# Designing a minibinder against CheW

The target was the CheW protein from Bacillota.

Target sequence: MELLAENQNATSTEEIQVVVFKLGQEEYAVDILSVQEINKLLRVTRVPKAPYCIEGVINLRGNVIPLINLHKRFGLGKLEKTEETRIIVFEYQDIRAGIIVDEVTEVSRLKVTDIEQASRVYGSLDADFISGVGKMDGRLIILLNLAKLLEI

Starting binder: GNEEIEMIFRVLAEFEDENPVPAENEEEIEAYAEEFEAFFRRKMRDLDGEVLEELAEMARSLMKLYLRMQLRWGPR

The two are predicted to dock like this:
């Protein structure tokens, strides 16, 4: 019996692991399987004429990685850099990039049955960047679509 | 390190000022990066041969990264 991808009731025990982080007051997540490492914000090398949402690049052990400023990418206002600011480095389809986030709050499991497919815009965020919206401990977590984030 | 990356991006900006044709696919990216590598080697011709080879390879890689950034996240 084959279930549609939108029918999440087929396996109530299916879970994904996610890295949960904040941009402003809202919580977002990415699949941990795509995450390579999480670092404090380190020296960023400016790139002349870089796209607006690109903060610059960092050098991770000889690998030069672009850093995406998600506040700019999503139109969320100014990023305020603090001691809680983190870089999440991920790899998707052989493309490596980092995102700058306000804080990483946890690594946790999210039941697939607790994930609703995004069918509408959440706040000002384009639904194309959302792969789903999960509930975790009474909180709403916006799951990011990494494929869309990496392609325009 | 970071100082070499900064220097290469400065040379890249100079090259782009003279060659402002945006690359729109991987074939154009490869071709443009090859031209930049040649430009970089000419500009840095006074460097020791081993150092020049390392920096030229890095310059080619950074130009491709730069062009991919523009393609993915730049103005349409």
């Amino acid at each position: 019996m084959e279930l549609l991808a939108e029918n999440q009731n087929a396996t109530s025990t299916e879970e994904i692991q996610v890295v949960v982080f904040k941009l402003g007051q809202e919580e977002y997540a990415v699949d941990i399987l795509s995450v390579q490492e999480i670092n404090k914000l380190l020296r960023v090398t400016r790139v002349p004429k870089a796209p607006y949402c690109i903060e610059g690049v960092i050098n991770l052990r000889g690998n030069v990685i672009p850093l995406i400023n998600l506040h700019k990418r999503f139109g969320l206002g100014k990023l305020e850099k603090t001691e809680e600011t983190r870089i999440i480095v991920f790899e998707y389809q052989d493309i490596r990039a980092g995102i700058i986030v306000d804080e990483v709050t946890e690594v946790s499991r999210l039941k697939v049955t607790d994930i609703e497919q995004a069918s509408r815009v959440y706040g000002s965020l384009d639904a194309d960047f959302i792969s789903g919206v999960g509930k975790m401990d009474g909180r709403l977590i916006i799951l990011l679509n990494l494929a869309k984030l990496l392609e325009i | 390190g970071n100082e070499e990356i900064e220097m290469i991006f400065r040379v890249l900006a100079e090259f782009e000022d003279e060659n402002p044709v945006p690359a729109e696919n991987e074939e154009e990216i490869e071709a443009y990066a090859e031209e930049f590598e040649a430009f970089f080697r000419r500009k840095m011709r006074d460097l020791d041969g081993e150092v020049l080879e390392e920096l030229a390879e890095m310059a080619r890689s950074l130009m491709k990264l730069y062009l991919r950034m523009q393609l993915r996240w730049g103005p349409r």

All structures and binding changes described here were predicted by computation, and none was observed in an experiment.

## The end of helix 3 and the start of helix 1

The first variant combined the binder replacements A31E and W73F. A31, on helix 2, had no stable contact with CheW. W73, on helix 3, lay against target P51, C53, I54, P66, I68 and L150 and hydrogen-bonded to the backbone of target L149. The verdict on this variant was weaker predicted binding, so the starting design remained the incumbent, the best design so far. E31 made no contact. F73 kept most of the packing and reached target R73, but lost target P66 and L149. Phenylalanine is smaller and lacks tryptophan's ring NH, which may explain the cost.

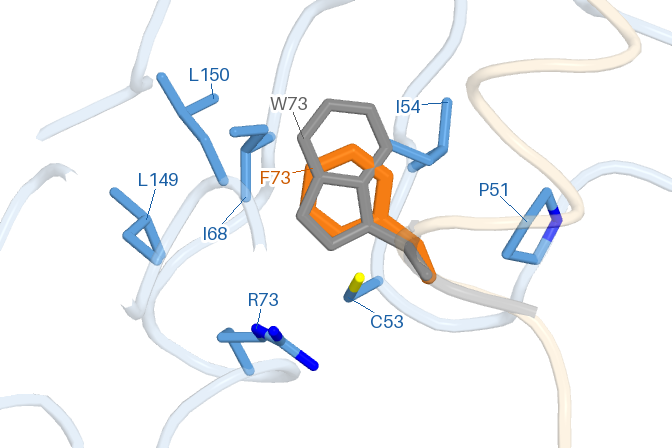
W73F beside target P51, I54, L149 and L150, with the old side chain gray, the new one orange and target residues blue. These views use one predicted model apiece and draw its polar contacts as dashes; the text counts only contacts that most of the models share.

Next came N2H, R72I and G74L. On helix 1, N2 had rested on target R43. R72 had touched target I95 and hydrogen-bonded to the backbone of target L150, while G74, in a loop, grazed target P51. With these replacements built in, CheW was expected to find the binder a looser partner. H2 hydrogen-bonded to target R43 and T45, and L74 brushed target E151, but I72 lost contact and binder E6 lost its salt bridge to target R43. The losses perhaps outweighed the gains.

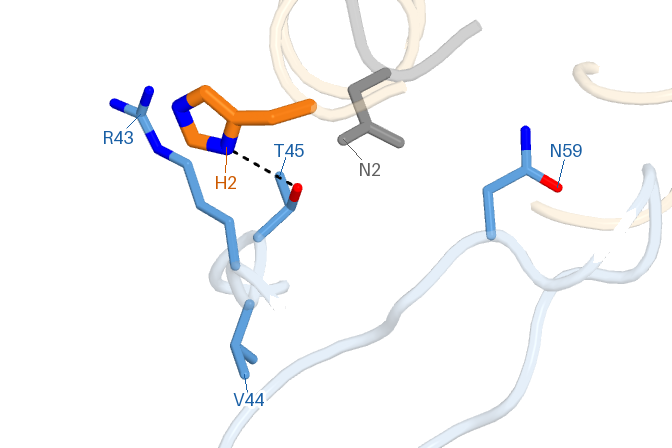
N2H with target R43, T45 and N59.

## Helix 3 and the target's V64 strand

L62F and G74N changed a helix 3 leucine lying on target V64 and the glycine near target P51. The modelled interaction suffered greatly. No reliable bound arrangement emerged, so the new contacts were unknown. The ring may have been too bulky, or the loop may have needed glycine's flexibility.

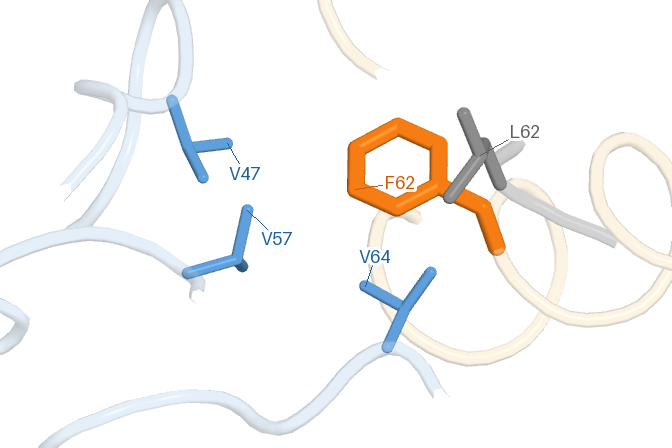
L62F with target V47, V57 and V64.

L65M and Y66F altered neighbours on helix 3, where L65 had covered target V64 and P66 and Y66 had met target V47. Here the prediction was much poorer binding. The binder could not be placed with confidence. Both replacements were conservative, suggesting that leucine's branched shape, tyrosine's hydroxyl or both mattered.

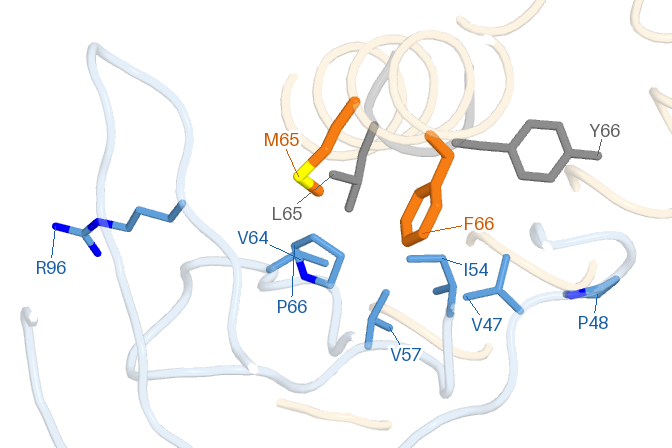
L65M and Y66F with target V47, V64 and P66.

E16M replaced a helix 1 glutamate that formed a salt bridge with target K49, and L65I changed the leucine over target V64 and P66. Given this pair, the binder was predicted to be a far looser partner. Its position was uncertain. Isoleucine branches closer to the backbone than leucine and may have fitted poorly, although its effect was not isolated.

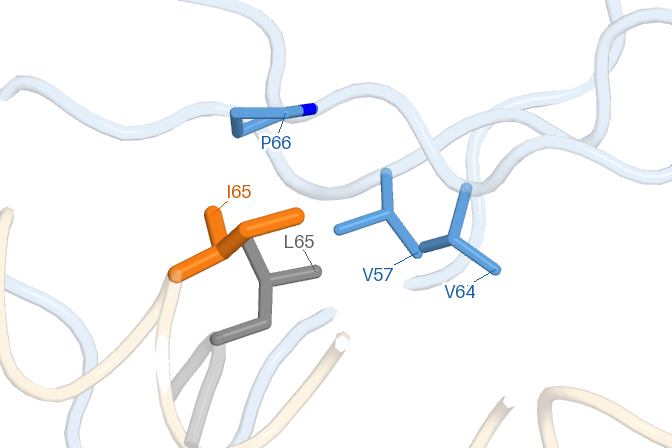
L65I with target V57, V64 and P66.

## The charged rim and the nonpolar centre

N2Y, D17E and Q70E came together. N2 had touched target R43, and D17 on helix 1 had paired with target K49. Q70 on helix 3 had hydrogen-bonded to that lysine's backbone and leaned on target P51. The computed interaction deteriorated sharply, leaving no trustworthy structure. One possible cause was that glutamate cannot donate a side-chain hydrogen bond as glutamine can.

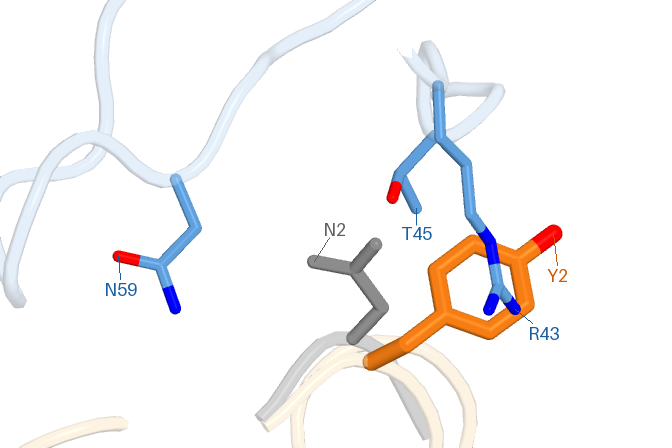
N2Y, laid onto the incumbent's pose, with target R43, T45 and N59.

I5F and E6K both fell on helix 1. I5 had nestled among target T45, N59 and V64, while E6 bridged to target R43 and touched T45. This variant came out with far weaker predicted binding. Its contacts could not be established, but lysine would probably repel the target arginine, and phenylalanine might crowd the space isoleucine had filled.

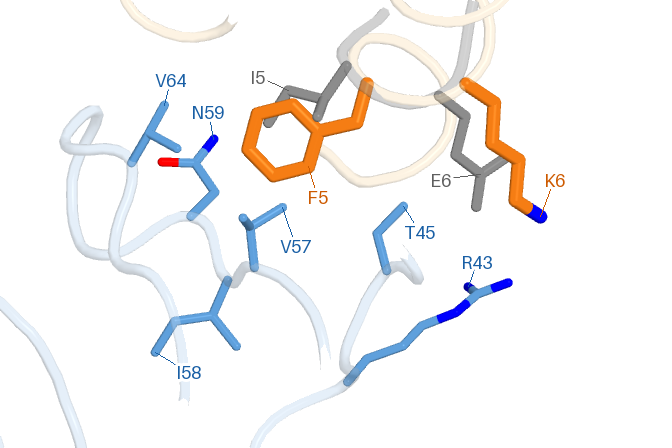
I5F and E6K with target R43, T45, N59 and V64.

L65R and Q70N changed the leucine on target V64 and P66 and the glutamine on target K49 and P51. CheW was expected to hold this binder much more loosely. No dependable complex was obtained. A charge on a nonpolar patch and an amide too short to reach the target backbone were both plausible causes.

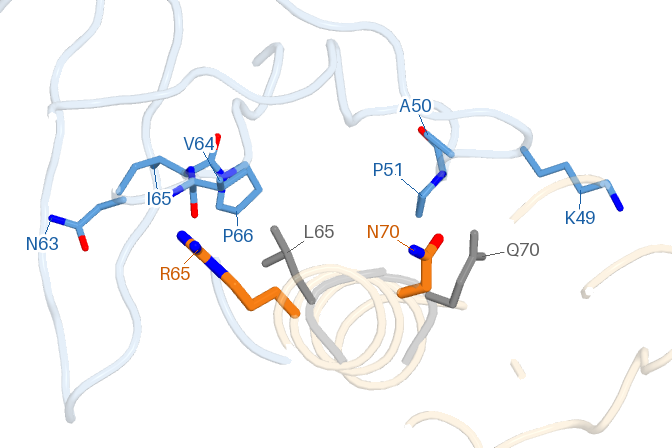
L65R and Q70N, overlaid on the incumbent's pose, with target K49, P51, V64 and P66.

E6R reversed the charge paired with target R43, and L62E put an acid where leucine had met target V64. The predicted interaction was badly weakened, and the binder's placement was unresolved. Repulsion between arginines, or the cost of burying a carboxylate against valine, could have been responsible.

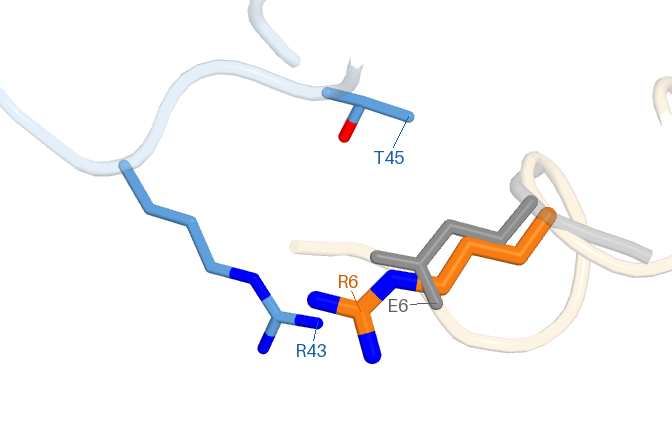
E6R, superimposed on the incumbent's pose, with target R43 and T45.

N2M and A13E replaced helix 1 residues that had touched target R43 and P48, respectively. The result was much worse computed binding. Both contacts survived, and E13 added a salt bridge to target R46, while binder E16 lost its bridge to target K49. These contacts did not explain so large a drop.

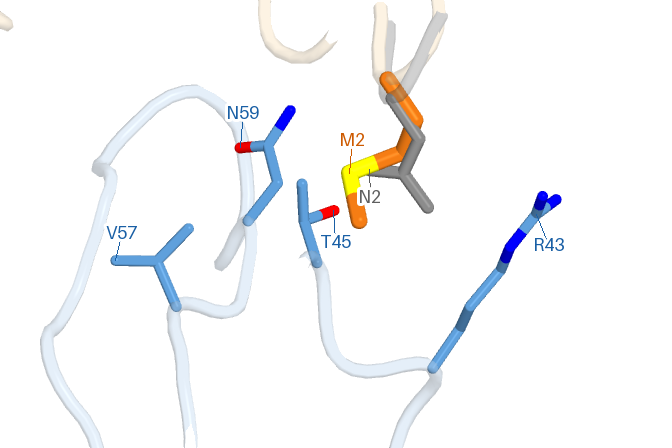
N2M with target R43, T45 and N59.

I5L and M69R changed the isoleucine among target T45, N59 and V64 and a helix 3 methionine on target P51 and P66. So engineered, the binder was modelled as a far weaker partner. It had no convincing bound position. Arginine probably suited the nonpolar prolines poorly, though leucine's different shape could also have contributed.

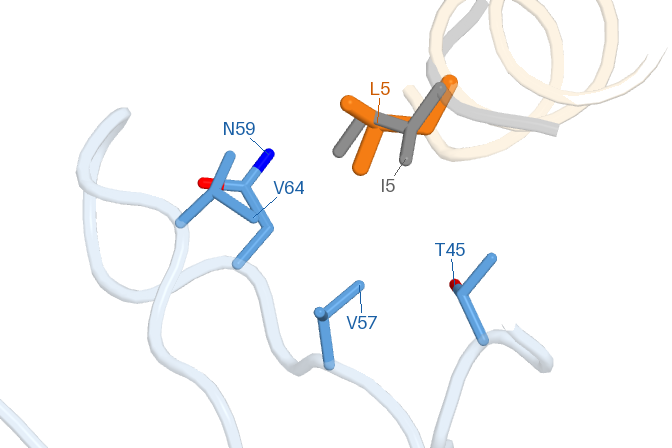
I5L, laid onto the incumbent's pose, with target T45, N59 and V64.

## Around target K49 and L150

D17E lengthened the acid paired with target K49, and R72Y replaced the arginine that met target I95 and the L150 backbone. The modelled interaction suffered heavily. Neither new residue held a lasting contact. Binder N2 gained hydrogen bonds, but binder A13, L65 and M69 each lost packing. Keeping the charge at position 17 was apparently not enough to keep its salt bridge.

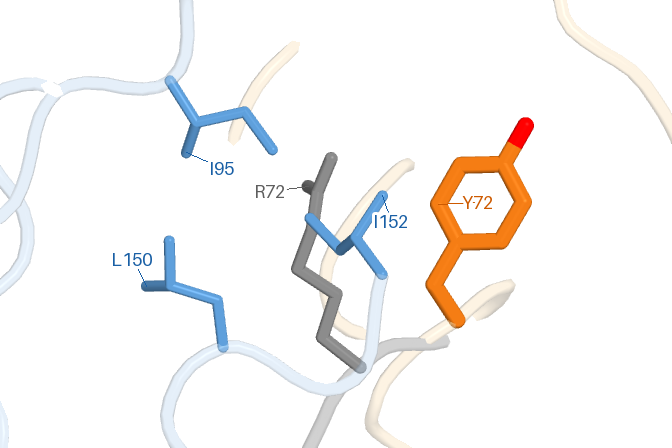
R72Y with target I95, L150 and I152.

D17Y and Q70D replaced residues that had held target K49 by its side chain and backbone, respectively. The prediction for this variant was worse binding. Y17 made no stable contact, and D70 only skimmed target P51. Releasing the lysine was the likely cost, and the starting design was still the incumbent.

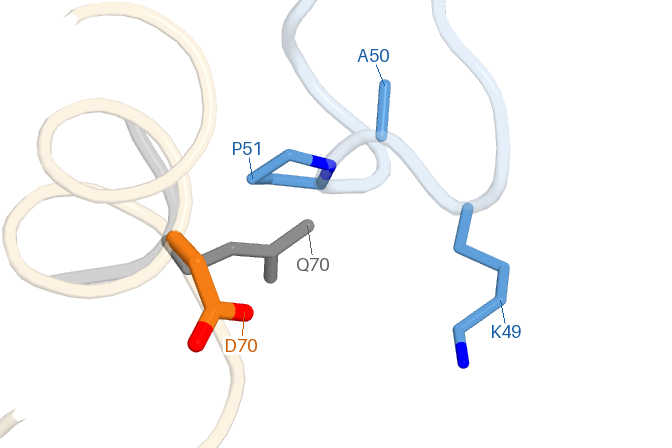
Q70D with target K49, A50 and P51.

## Helix 1 along the target's R43 to K49 loop

E3D shortened an acid with no steady partner, and A13G removed the methyl group resting on target P48. With both in place, CheW was predicted to find the binder a tighter partner, and this variant became the incumbent. D3 formed a salt bridge to target R43, while G13 hardly reached target P48. Binder N2 gained a hydrogen bond to target N59 and binder M69 met target V47, although binder E16 lost its salt bridge. The new charge pair may have helped, but neither replacement was tested alone.

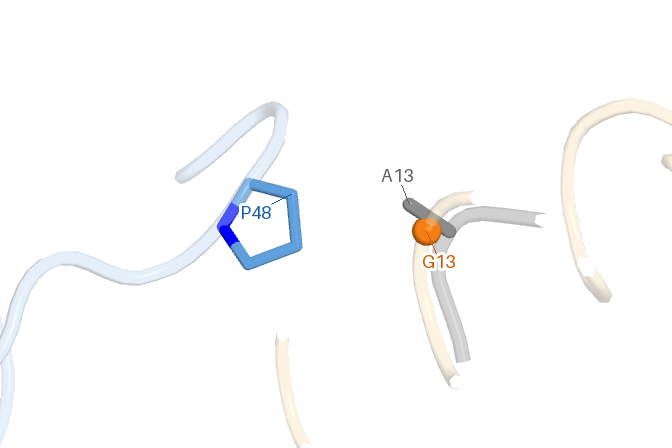
A13G with target P48.

On that background, E6D shortened the glutamate bridging to target R43, and L12A trimmed a leucine that grazed target P48. The computed interaction weakened greatly, and neither replacement was kept. D6 merely brushed target T45, and A12 made no contact. Binder I5 also left target V64, and binder N2 and R72 lost hydrogen bonds. Aspartate seemed too short to reach the arginine from position 6.

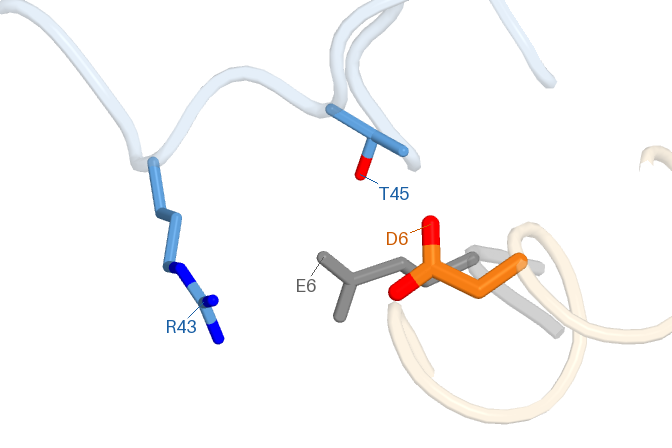
E6D with target R43 and T45.

N2D, P20D and R68E followed. N2 had touched target R43 and hydrogen-bonded to target N59, whereas P20 in a loop and R68 on helix 3 had no stable target contact. This variant was predicted to bind better and became the incumbent. D2 kept the old contacts and added a salt bridge to target R43, and binder E16 regained target K49. D20 and E68 remained out of contact. All three replacements made the binder more negative, which plausibly suited this basic target loop.

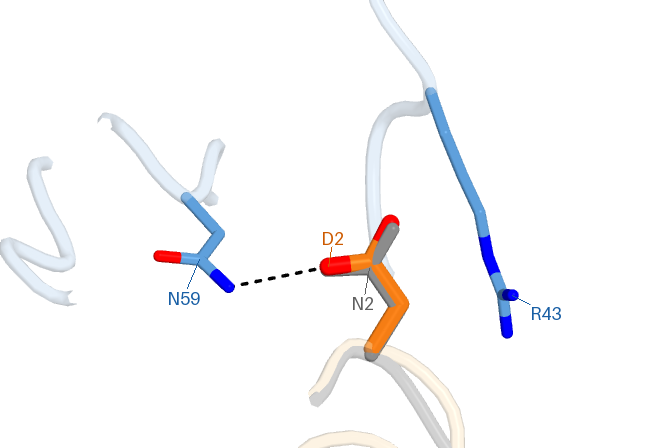
N2D with target R43 and N59.

E16L replaced the glutamate paired with target K49, and P22K changed a loop residue with no steady target contact. CheW was expected to hold this variant more tightly, and both replacements were carried forward. L16 lay against target P48 and K49, and binder L12 settled onto that proline, while K22 made no contact. Binder D2 lost its salt bridge and binder Y66 lost touch with target P48. Nonpolar packing may have been worth more than an exposed charge pair, though P22K could have contributed.

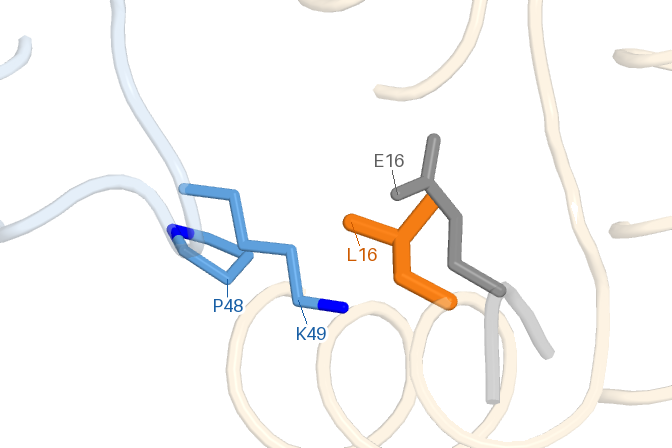
E16L with target P48 and K49.

E6D was then paired with L65Y. In the incumbent, E6 bridged to target R43 and touched T45, and L65 rested on target V64. The predicted interaction suffered severely, so the incumbent stood. D6 only grazed its former partners. Y65 covered target V64 and P66, but binder I5 and M69 lost their respective contacts with those residues. The shorter acid again appeared unable to keep the bridge, and tyrosine may have displaced its neighbours.

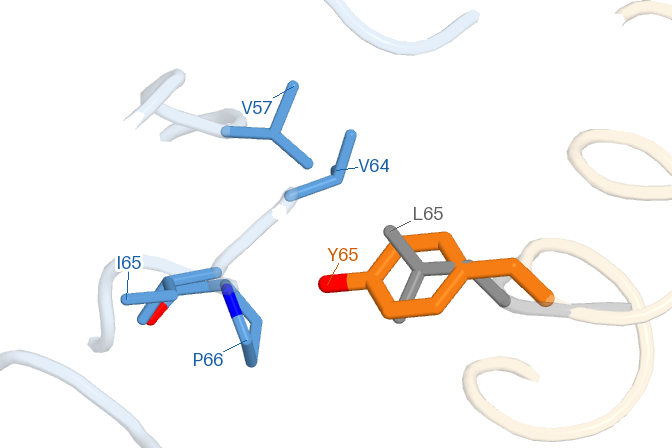
L65Y with target V57, V64 and P66.

## The whole interface

The best design carried N2D, E3D, A13G, E16L, P20D, P22K and R68E. Its interface was modelled with confidence, and it was predicted to bind far better than the starting design.

Final binder: GDDEIEMIFRVLGEFLDENDVKAENEEEIEAYAEEFEAFFRRKMRDLDGEVLEELAEMARSLMKLYLEMQLRWGPR

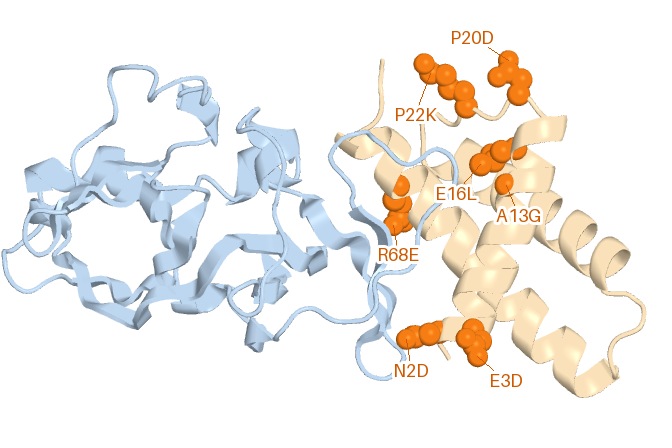
The final complex, with the target pale blue, the binder pale orange and side chains that differ from the start as orange spheres.

The predictions favored a nonpolar centre, with binder I5, F9, L62, L65, Y66 and M69 covering the surface around target V47, V57, V64 and P66. Beside it they favored W73 in the patch around target I54 and I68, with Q70, R72 and W73 hydrogen-bonding to the target backbone. F9 was never varied, but every variant that altered one of the others fared worse, even with conservative replacements.

Along helix 1, the predictions favored acids near target R43, namely aspartates at binder positions 2 and 3 and the longer glutamate at 6. Near target P48 and K49 they favored leucines at 12 and 16 and aspartate at 17, with glycine tolerated at 13. They disfavored shortening or reversing the charge of binder E6, putting charges at 62, 65 or 69, adding aromatic bulk at 5, 62 or 65, and giving up the backbone hydrogen bonds. Because every variant combined replacements, each preference at a single position remained an inference.